# Interface swaps in an antibody Fv against a DUF2470 protein

The target was a DUF2470 domain-containing protein from an unclassified Picosynechococcus, possibly a single domain of it.

Target sequence: MSEIITSAVSDRICNHMNKDHGDAVLLYAKHFGQCHRAEAAKMLSLDETGMALEVTDTTGTEAVRIPFPKTLANAKEAHTVLVEMMQAAQGNPT

Starting Fv: VH: QITLKESGPTLVKPTQTLTLTCTVSGFSLTKNSVHWIRQPPGKALEWLGVILPKDIKFYNAAFMSRLTITKDNSKNQVVLTMNNMDPVDTATYYCARIPREFPVLDYWGQGTLVTVSS VL: DIQMTQSPSSLSASVGDRVTITCKASQDIYKYLAWYQQKPGKAPKLLIYDASNRFTGVPDRFSGSGYGTDFTFTISSLQPEDIATYFCQQSRKLPYTFGQGTKLEIK

Predicted starting complex, target first:
């Protein structure tokens, strides 16, 4: 049974993405957030409709909201959508 | 009025460590990034690195192993340290800012020439 | 690293002439291109940012255009005080990189 997206689930996903997939988080900011000058990004939170990123460029840091292409039902669906978005940002057809 | 001023030694021997201080006035280091850029005689400008308001740092990979940038917000000072200086590092060293509002190097210091020779 | 190639490397023109300098980026930098003026022994001064926006206090004879990889800087009517070296800088991606400069002289 996959968990609904609580703040605890959000924190776990963000910690994983920031620790192991920092390159993907930066690509989300650049590709979907139009942050063409981003040098680093961190996932702050996510909910069923999107994720909040902290995006860093030479002016400093600011929060950017990235909507998901659909409303998520649970943590498993969040994982699937995050993988699909990463692949889309890399230009890989799926 | 916005000013930046570089200070430090003008002559350094090979292998020594260079330390330069950028003293700023008219803006806050808690809201502005400060960049170090150098210009070898007769050559293009080279970007060295930046320190951001939250002490986040980015370095040019070409210098990263021997370059450190630090700051003291209360003293309005940004410090460049570059280890293992070589004659090819002879250049005019500038500090410049990017303001909070947009990413442009709008104000530069006058620069300081650092000569590296035995 | 994004390379910036500037042309010409030097230029001689008369007062009142229209002067054009070009800058080419090795990859797409969108509009994120600045132009600077540097007089001998002085720090660079920002003239143009984001390809076409004049910085505060810059005379309207200075202009810029371009998008992507090809950029142009123009002085519409050259003045005696415009003797300097001019260079471009891409601000899309770190490390920031600079054109080698165009030395402008007055005949």
């Amino acid at each position: 049974m996959s968990e609904i997206i609580t703040s605890a689930v959000s924190d776990r996903i963000c910690n994983h993405m920031n620790k192991d997939h920092g390159d993907a988080v930066l690509l989300y900011a650049k590709h979907f957030g139009q942050c063409h000058r981003a040098e680093a990004a961190k996932m702050l939170s996510l909910d069923e409709t999107g994720m909040a990123l902290e995006v860093t460029d030479t002016t400093g840091t600011e929060a950017v909201r990235i909507p998901f292409p659909k409303t998520l039902a649970n943590a498993k669906e969040a994982h699937t959508v995050l993988v699909e978005m990463m692949q889309a940002a890399q230009g890989n057809p799926t | 009025q916005i000013t930046l001023k570089e200070s430090g030694p003008t002559l350094v021997k090979p292998t020594q460590t260079l330390t330069l201080t950028c003293t700023v006035s008219g803006f806050s280091l808690t809201k502005n990034s400060v960049h170090w850029i150098r210009q070898p005689p007769g050559k293009a400008l080279e970007w060295l690195g930046v320190i951001l308001p939250k002490d986040i740092k980015f370095y040019n990979a070409a210098f990263m192993s021997r370059l450190t940038i630090t700051k003291d917000n209360s003293k309005n000072q940004v410090v460049l340290t570059m280890n293992n200086m070589d004659p090819v590092d002879t250049a005019t060293y500038y500090c410049a800012r990017i303001p909070r509002e947009f990413p442009v190097l709008d104000y530069w210091g006058q620069g300081t020439l650092v000569t590296v020779s035995s | 690293d994004i390379q910036m190639t500037q042309s010409p490397s030097s230029l001689s023109a008369s007062v009142g002439d229209r002067v054009t300098i070009t800058c080419k980026a090795s990859q797409d930098i969108y509009k994120y291109l600045a132009w600077y003026q540097q007089k001998p022994g002085k720090a660079p001064k920002l003239l143009i940012y984001d390809a076409s926006n004049r910085f505060t206090g810059v005379p309207d004879r200075f202009s810029g255009s371009g998008y992507g990889t090809d950029f142009t800087f123009t002085i519409s009517s050259l003045q005696p005080e415009d003797i300097a070296t001019y260079f471009c800088q891409q601000s899309r991606k770190l490390p920031y990189t600079f054109g080698q400069g165009t030395k402008l002289e007055i005949k």

The site comprised target loop residues His36, Arg37 and Thr58 and strand residues Glu39, Thr56, Asp57, Thr59, Gly60 and Thr61. Antibody residues carry the prefix H: (heavy chain) or L: (light chain), target residues have none, and numbering is sequential along each chain. All structures and binding effects were computed, not measured.

## Light-chain tyrosines and their surroundings

Introduced into the starting design, L:tyrosine 32 to histidine and L:arginine 92 to tryptophan produced a large loss in predicted binding. L:Tyr32 had rested against His36 and Arg37, which L:Arg92 only grazed. A smaller ring beside a bulky indole may have fitted this loop poorly, but the mutant could not be placed reliably.

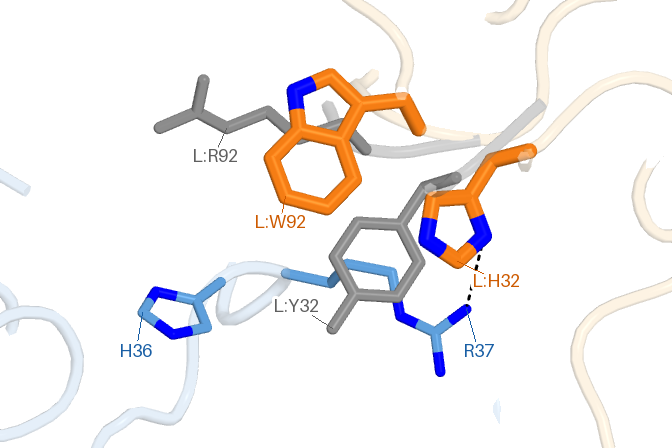
L:arginine 92 to tryptophan and L:tyrosine 32 to histidine near His36 and Arg37, with old side chains gray, new ones orange and target residues blue. In every panel, a dashed line is a polar contact in that particular model; the text follows the consensus of the predictions, so the two can differ.

Versus the best design so far, still the start, the mutant with H:isoleucine 98 to proline and L:tyrosine 96 to phenylalanine was predicted to be the weaker binder. H:Ile98 had packed against Thr58, and L:Tyr96 had hydrogen-bonded to it. The new contacts were uncertain, although phenylalanine lacks tyrosine's hydroxyl and proline could have distorted CDR-H3.

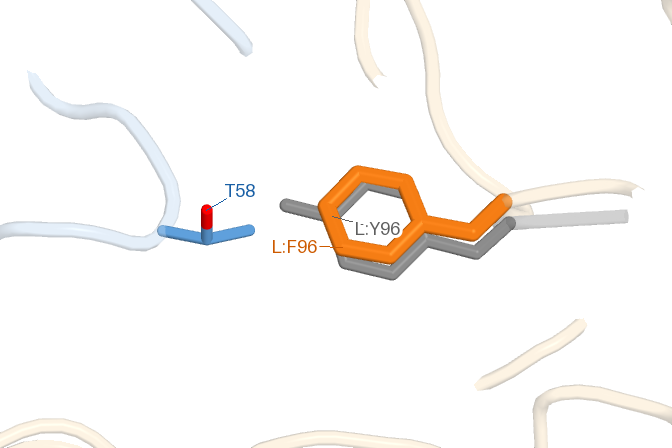
L:tyrosine 96 to phenylalanine beside Thr58.

With H:proline 99 to leucine and L:tyrosine 32 to aspartate introduced, computed affinity fell sharply. H:Pro99 had only brushed Thr59, whereas L:Tyr32 had covered His36 and Arg37. No dependable structure emerged. A carboxylate can pair with arginine, but it may have been a poor substitute for a broad aromatic face.

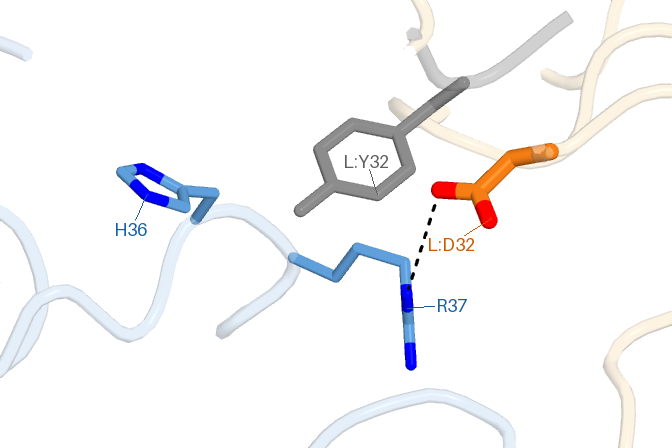
L:tyrosine 32 to aspartate beside His36 and Arg37.

Swapped into the best design so far, L:tyrosine 32 to tryptophan and L:aspartate 50 to asparagine severely impaired predicted binding. Both original residues had engaged Arg37, the tyrosine by packing and the aspartate through a salt bridge. Neutral asparagine cannot form that bridge, and tryptophan needs more room, but the mutant's geometry was too uncertain to separate these effects.

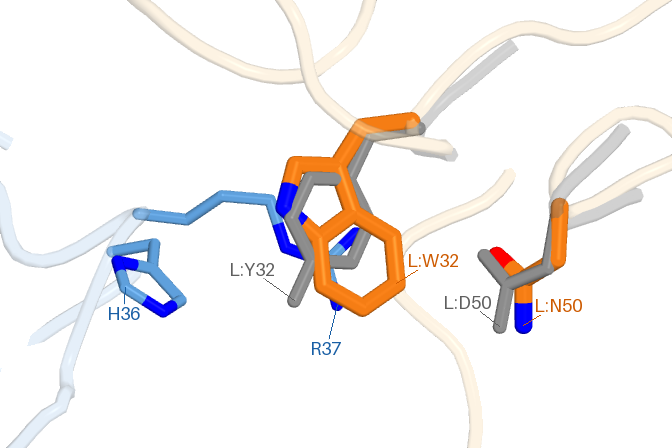
L:tyrosine 32 to tryptophan and L:aspartate 50 to asparagine near His36 and Arg37.

Introducing L:tyrosine 32 to isoleucine and L:tyrosine 96 to asparagine produced a large loss in modelled binding. The complex was poorly defined. Branched isoleucine offers no flat ring to His36 and Arg37, and asparagine may have been too short to inherit the hydrogen bond from L:Tyr96 to Thr58.

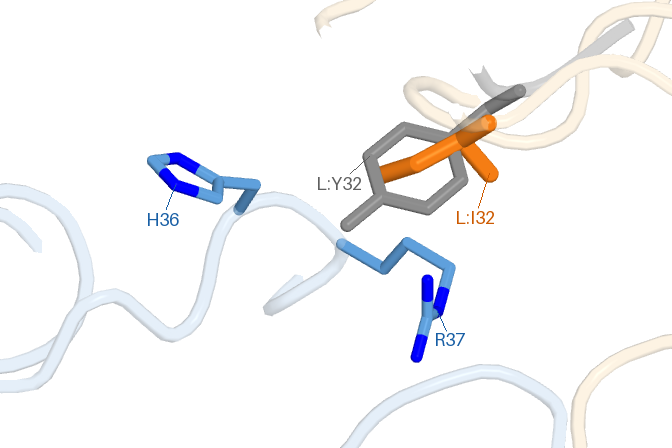
L:tyrosine 32 to isoleucine beside His36 and Arg37.

## The target strands and the His36–Arg37 loop

Versus the best design so far, the mutant with H:leucine 52 to tyrosine and L:leucine 94 to isoleucine was expected to bind far more weakly. H:Leu52 had lain against Gly60, while L:Leu94 had touched Glu39 and Thr58 and hydrogen-bonded to Glu39 through its backbone. Extra bulk over the glycine, or branching near that backbone, may have hindered approach, though no trustworthy model showed this.

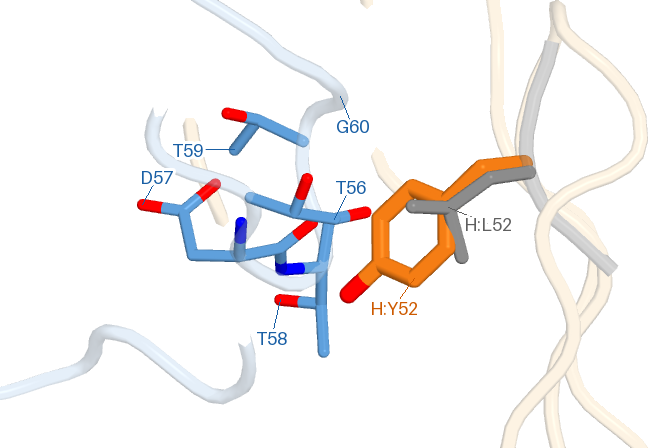
H:leucine 52 to tyrosine, overlaid on the earlier design's pose, with Thr56 through Gly60.

With H:phenylalanine 58 to lysine and L:serine 91 to methionine introduced, predicted affinity dropped steeply. H:Phe58 had packed against Glu39 and Thr56, and L:Ser91 had hydrogen-bonded to Arg37. Losing the ring, the small hydroxyl side chain or both may have been responsible. Whether the lysine reached Glu39 remained unresolved.

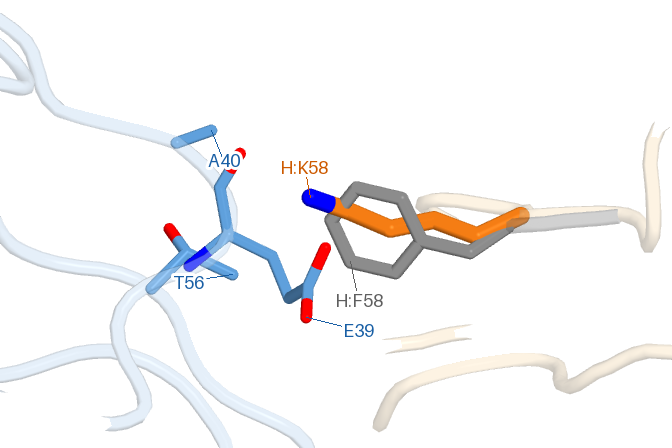
H:phenylalanine 58 to lysine, overlaid on the earlier design's pose, with Glu39, Ala40 and Thr56.

Swapped in together, H:proline 103 to phenylalanine and L:lysine 93 to arginine impaired computed binding. H:Pro103 had sat against Arg37 and Thr59, with a backbone hydrogen bond to Arg37, whereas L:Lys93 had scarcely reached Glu39. The mutant's placement was unreliable, but a rigid phenyl ring may have suited these polar surroundings poorly.

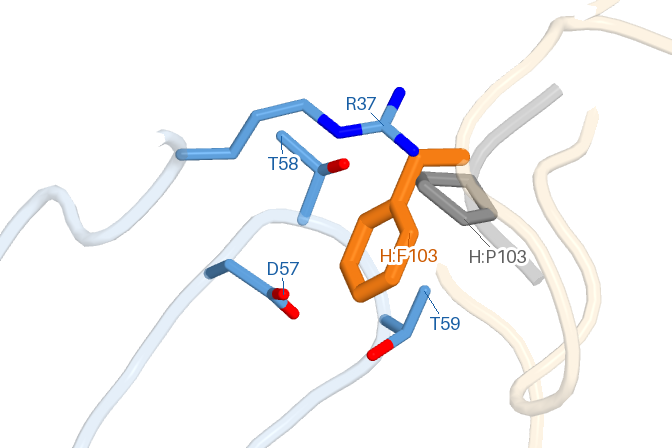
H:proline 103 to phenylalanine, overlaid on the earlier design's pose, with Arg37, Asp57, Thr58 and Thr59.

Introduced into the best design so far, L:tyrosine 30 to aspartate and L:tyrosine 32 to asparagine produced a large predicted loss in binding. Both rings had leaned on His36, and L:Tyr32 also on Arg37. No convincing arrangement was found for the short polar replacements, which presumably offered the loop less packing surface.

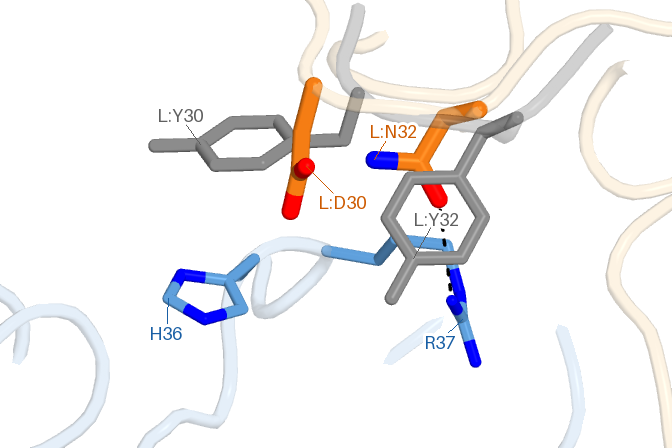
L:tyrosine 32 to asparagine and L:tyrosine 30 to aspartate near His36 and Arg37.

Against the same parent, the mutant with H:phenylalanine 58 to asparagine and L:tyrosine 96 to lysine was computed to be a much weaker binder. The swaps removed the ring lying on Glu39 and Thr56 and the phenol bonded to Thr58. Their replacements could not be located confidently, but an amide and a flexible amine probably matched neither shape.

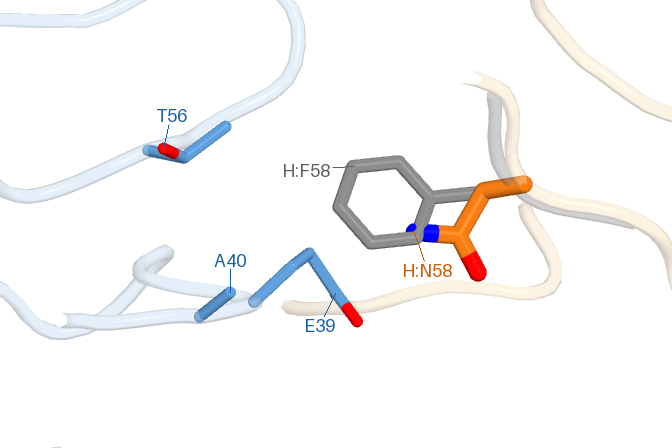
H:phenylalanine 58 to asparagine, overlaid on the earlier design's pose, with Glu39, Ala40 and Thr56.

With L:tyrosine 32 to glutamine and L:leucine 94 to asparagine in place, modelled affinity fell substantially. The aromatic cover on His36 and Arg37 was again removed, as was the leucine against Glu39 and Thr58. Asparagine could in principle donate a hydrogen bond to Glu39, but the structure was too doubtful to tell.

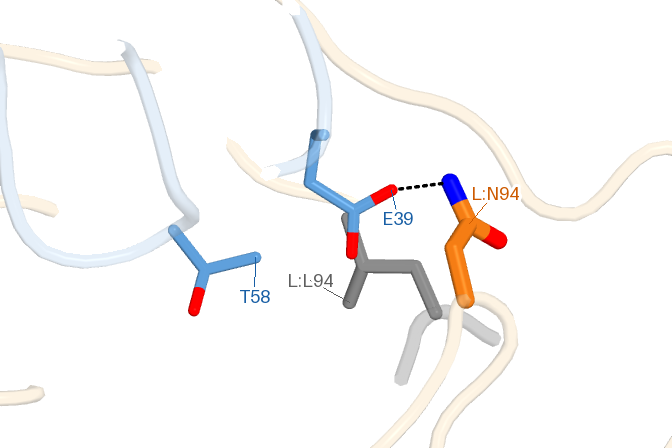
L:leucine 94 to asparagine beside Glu39 and Thr58.

Swapped into CDR-H2, H:leucine 52 to isoleucine and H:proline 53 to leucine impaired predicted binding. H:Leu52 had met Gly60, and H:Pro53 had made only marginal contact with Thr59. Altered branching or loss of proline's rigidity might have reshaped the antibody loop, although no reliable contacts were available to explain the result.

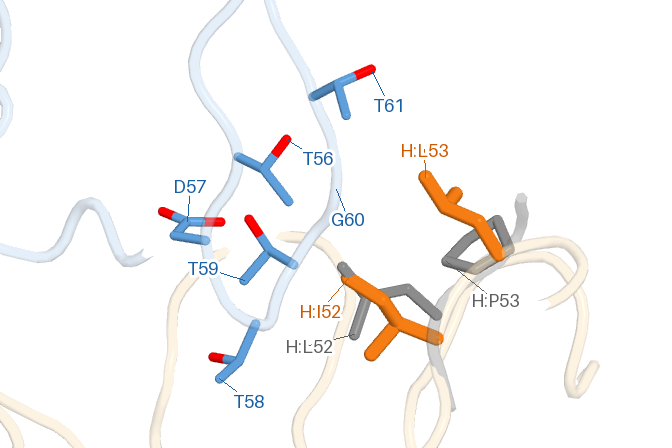
H:leucine 52 to isoleucine and H:proline 53 to leucine near Thr56 through Thr61.

## CDR-H3, CDR-L3 and neighbouring positions

Introduced into the best design so far, H:proline 99 to serine and H:proline 103 to lysine produced a large gain in predicted binding. H:Lys103 retained the packing against Arg37 and Thr59 and added a salt bridge to Asp57, although the earlier backbone hydrogen bond to Arg37 was not seen. H:Ser99, like the proline, merely skimmed Thr59. Elsewhere, L:Arg92 gained a hydrogen bond to the His36 backbone, and H:Ile56 lost its packing against Thr56.

Lysine's flexible hydrocarbon stem and positive tip plausibly suited this position, reaching an acid that neither proline nor phenylalanine could pair with. The serine may also have helped by relaxing the loop, so neither swap could be credited alone. Both were carried forward.

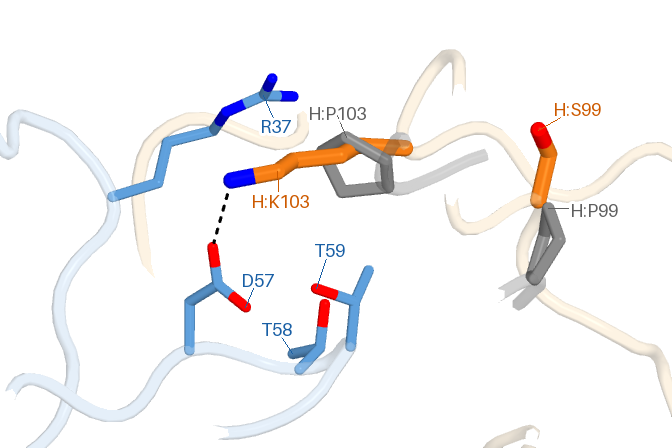
H:proline 103 to lysine and H:proline 99 to serine near Arg37, Asp57, Thr58 and Thr59.

Versus this updated design, the mutant with L:arginine 92 to asparagine and L:leucine 94 to threonine was predicted to be the stronger binder. L:Thr94 kept the packing and backbone hydrogen bond to Glu39 and added a side-chain hydrogen bond to it, while giving up leucine's contact with Thr58. L:Asn92 lost the bond to the His36 backbone and only lightly touched His36 and Arg37. Meanwhile, H:Ile56 returned to Thr56, and L:Tyr96 settled against Thr58.

Threonine's hydroxyl appeared well placed for the carboxylate. Isoleucine lacks that group and asparagine holds its donor farther out, though each had been tested with a different partner swap. Both new swaps were retained.

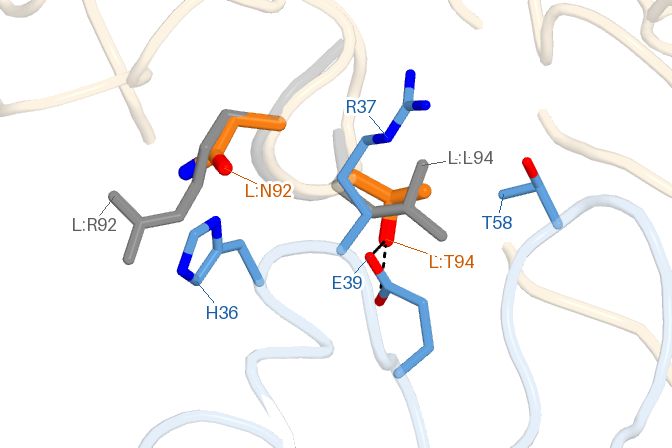
L:leucine 94 to threonine and L:arginine 92 to asparagine near His36, Arg37, Glu39 and Thr58.

With H:lysine 54 to histidine and L:tyrosine 96 to leucine introduced into the best design so far, computed affinity fell. H:Lys54 had only grazed Thr61, but L:Tyr96 had both packed against Thr58 and hydrogen-bonded to it. Neither replacement kept a persistent target contact. L:Tyr32 also lost its packing on His36, and H:Lys103 came near the similarly charged Arg37. Losing the tyrosine seemed the likelier cause, though it was not isolated, and neither swap was kept.

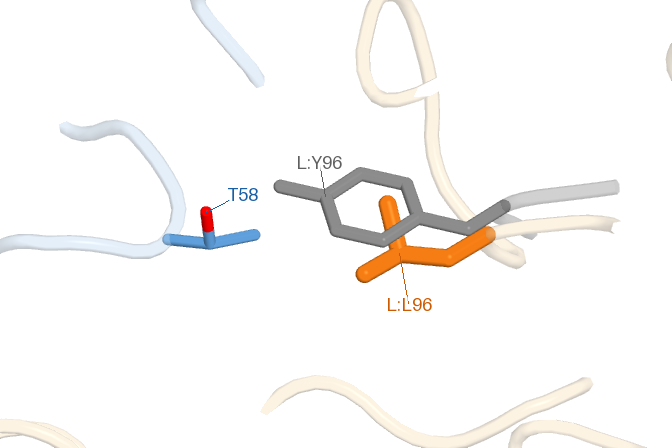
L:tyrosine 96 to leucine beside Thr58.

## The interface as a whole

The best design overall combined H:Ser99, H:Lys103, L:Asn92 and L:Thr94. Its predicted binding was far better than that of the start, and its interface was modelled with moderate confidence.

Final Fv: VH: QITLKESGPTLVKPTQTLTLTCTVSGFSLTKNSVHWIRQPPGKALEWLGVILPKDIKFYNAAFMSRLTITKDNSKNQVVLTMNNMDPVDTATYYCARISREFKVLDYWGQGTLVTVSS VL: DIQMTQSPSSLSASVGDRVTITCKASQDIYKYLAWYQQKPGKAPKLLIYDASNRFTGVPDRFSGSGYGTDFTFTISSLQPEDIATYFCQQSNKTPYTFGQGTKLEIK

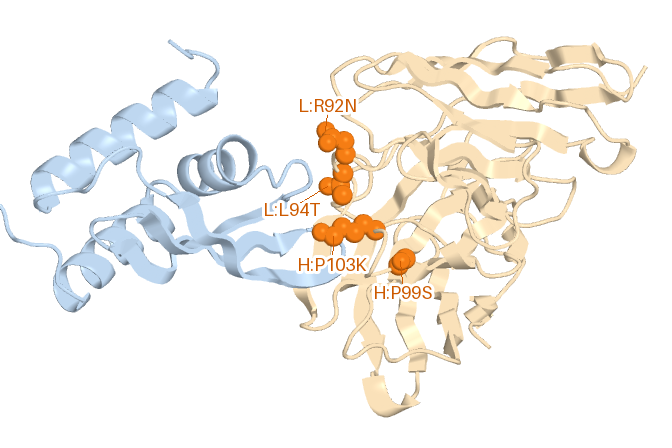
The final complex, with the target pale blue, the binder pale orange and side chains differing from the start as orange spheres.

The predictions favored polar partners for the target's acids: a long, flexible cation for Asp57 (H:Lys103, which in the final model also made a backbone hydrogen bond to Arg37) and a compact hydroxyl side chain for Glu39 (L:Thr94). At the His36–Arg37 loop, they favored keeping the rings of L:Tyr30 and L:Tyr32 and the small, hydrogen-bonding L:Ser91. The starting salt bridge from L:Asp50 was not among the final contacts. Thr58 was held by hydrogen bonds from L:Tyr96 and H:Ser33 and packing from H:His35, while hydrophobic H:Leu52, H:Ile56, H:Phe58 and H:Ile98 covered the strands.

Because all swaps came in pairs, single-position preferences remained inferences. Within that limit, the predictions argued against replacing L:Tyr32 or L:Tyr96, even with other aromatics, against polar substitutes for H:Phe58, and against bulky rings at H:52 or H:103.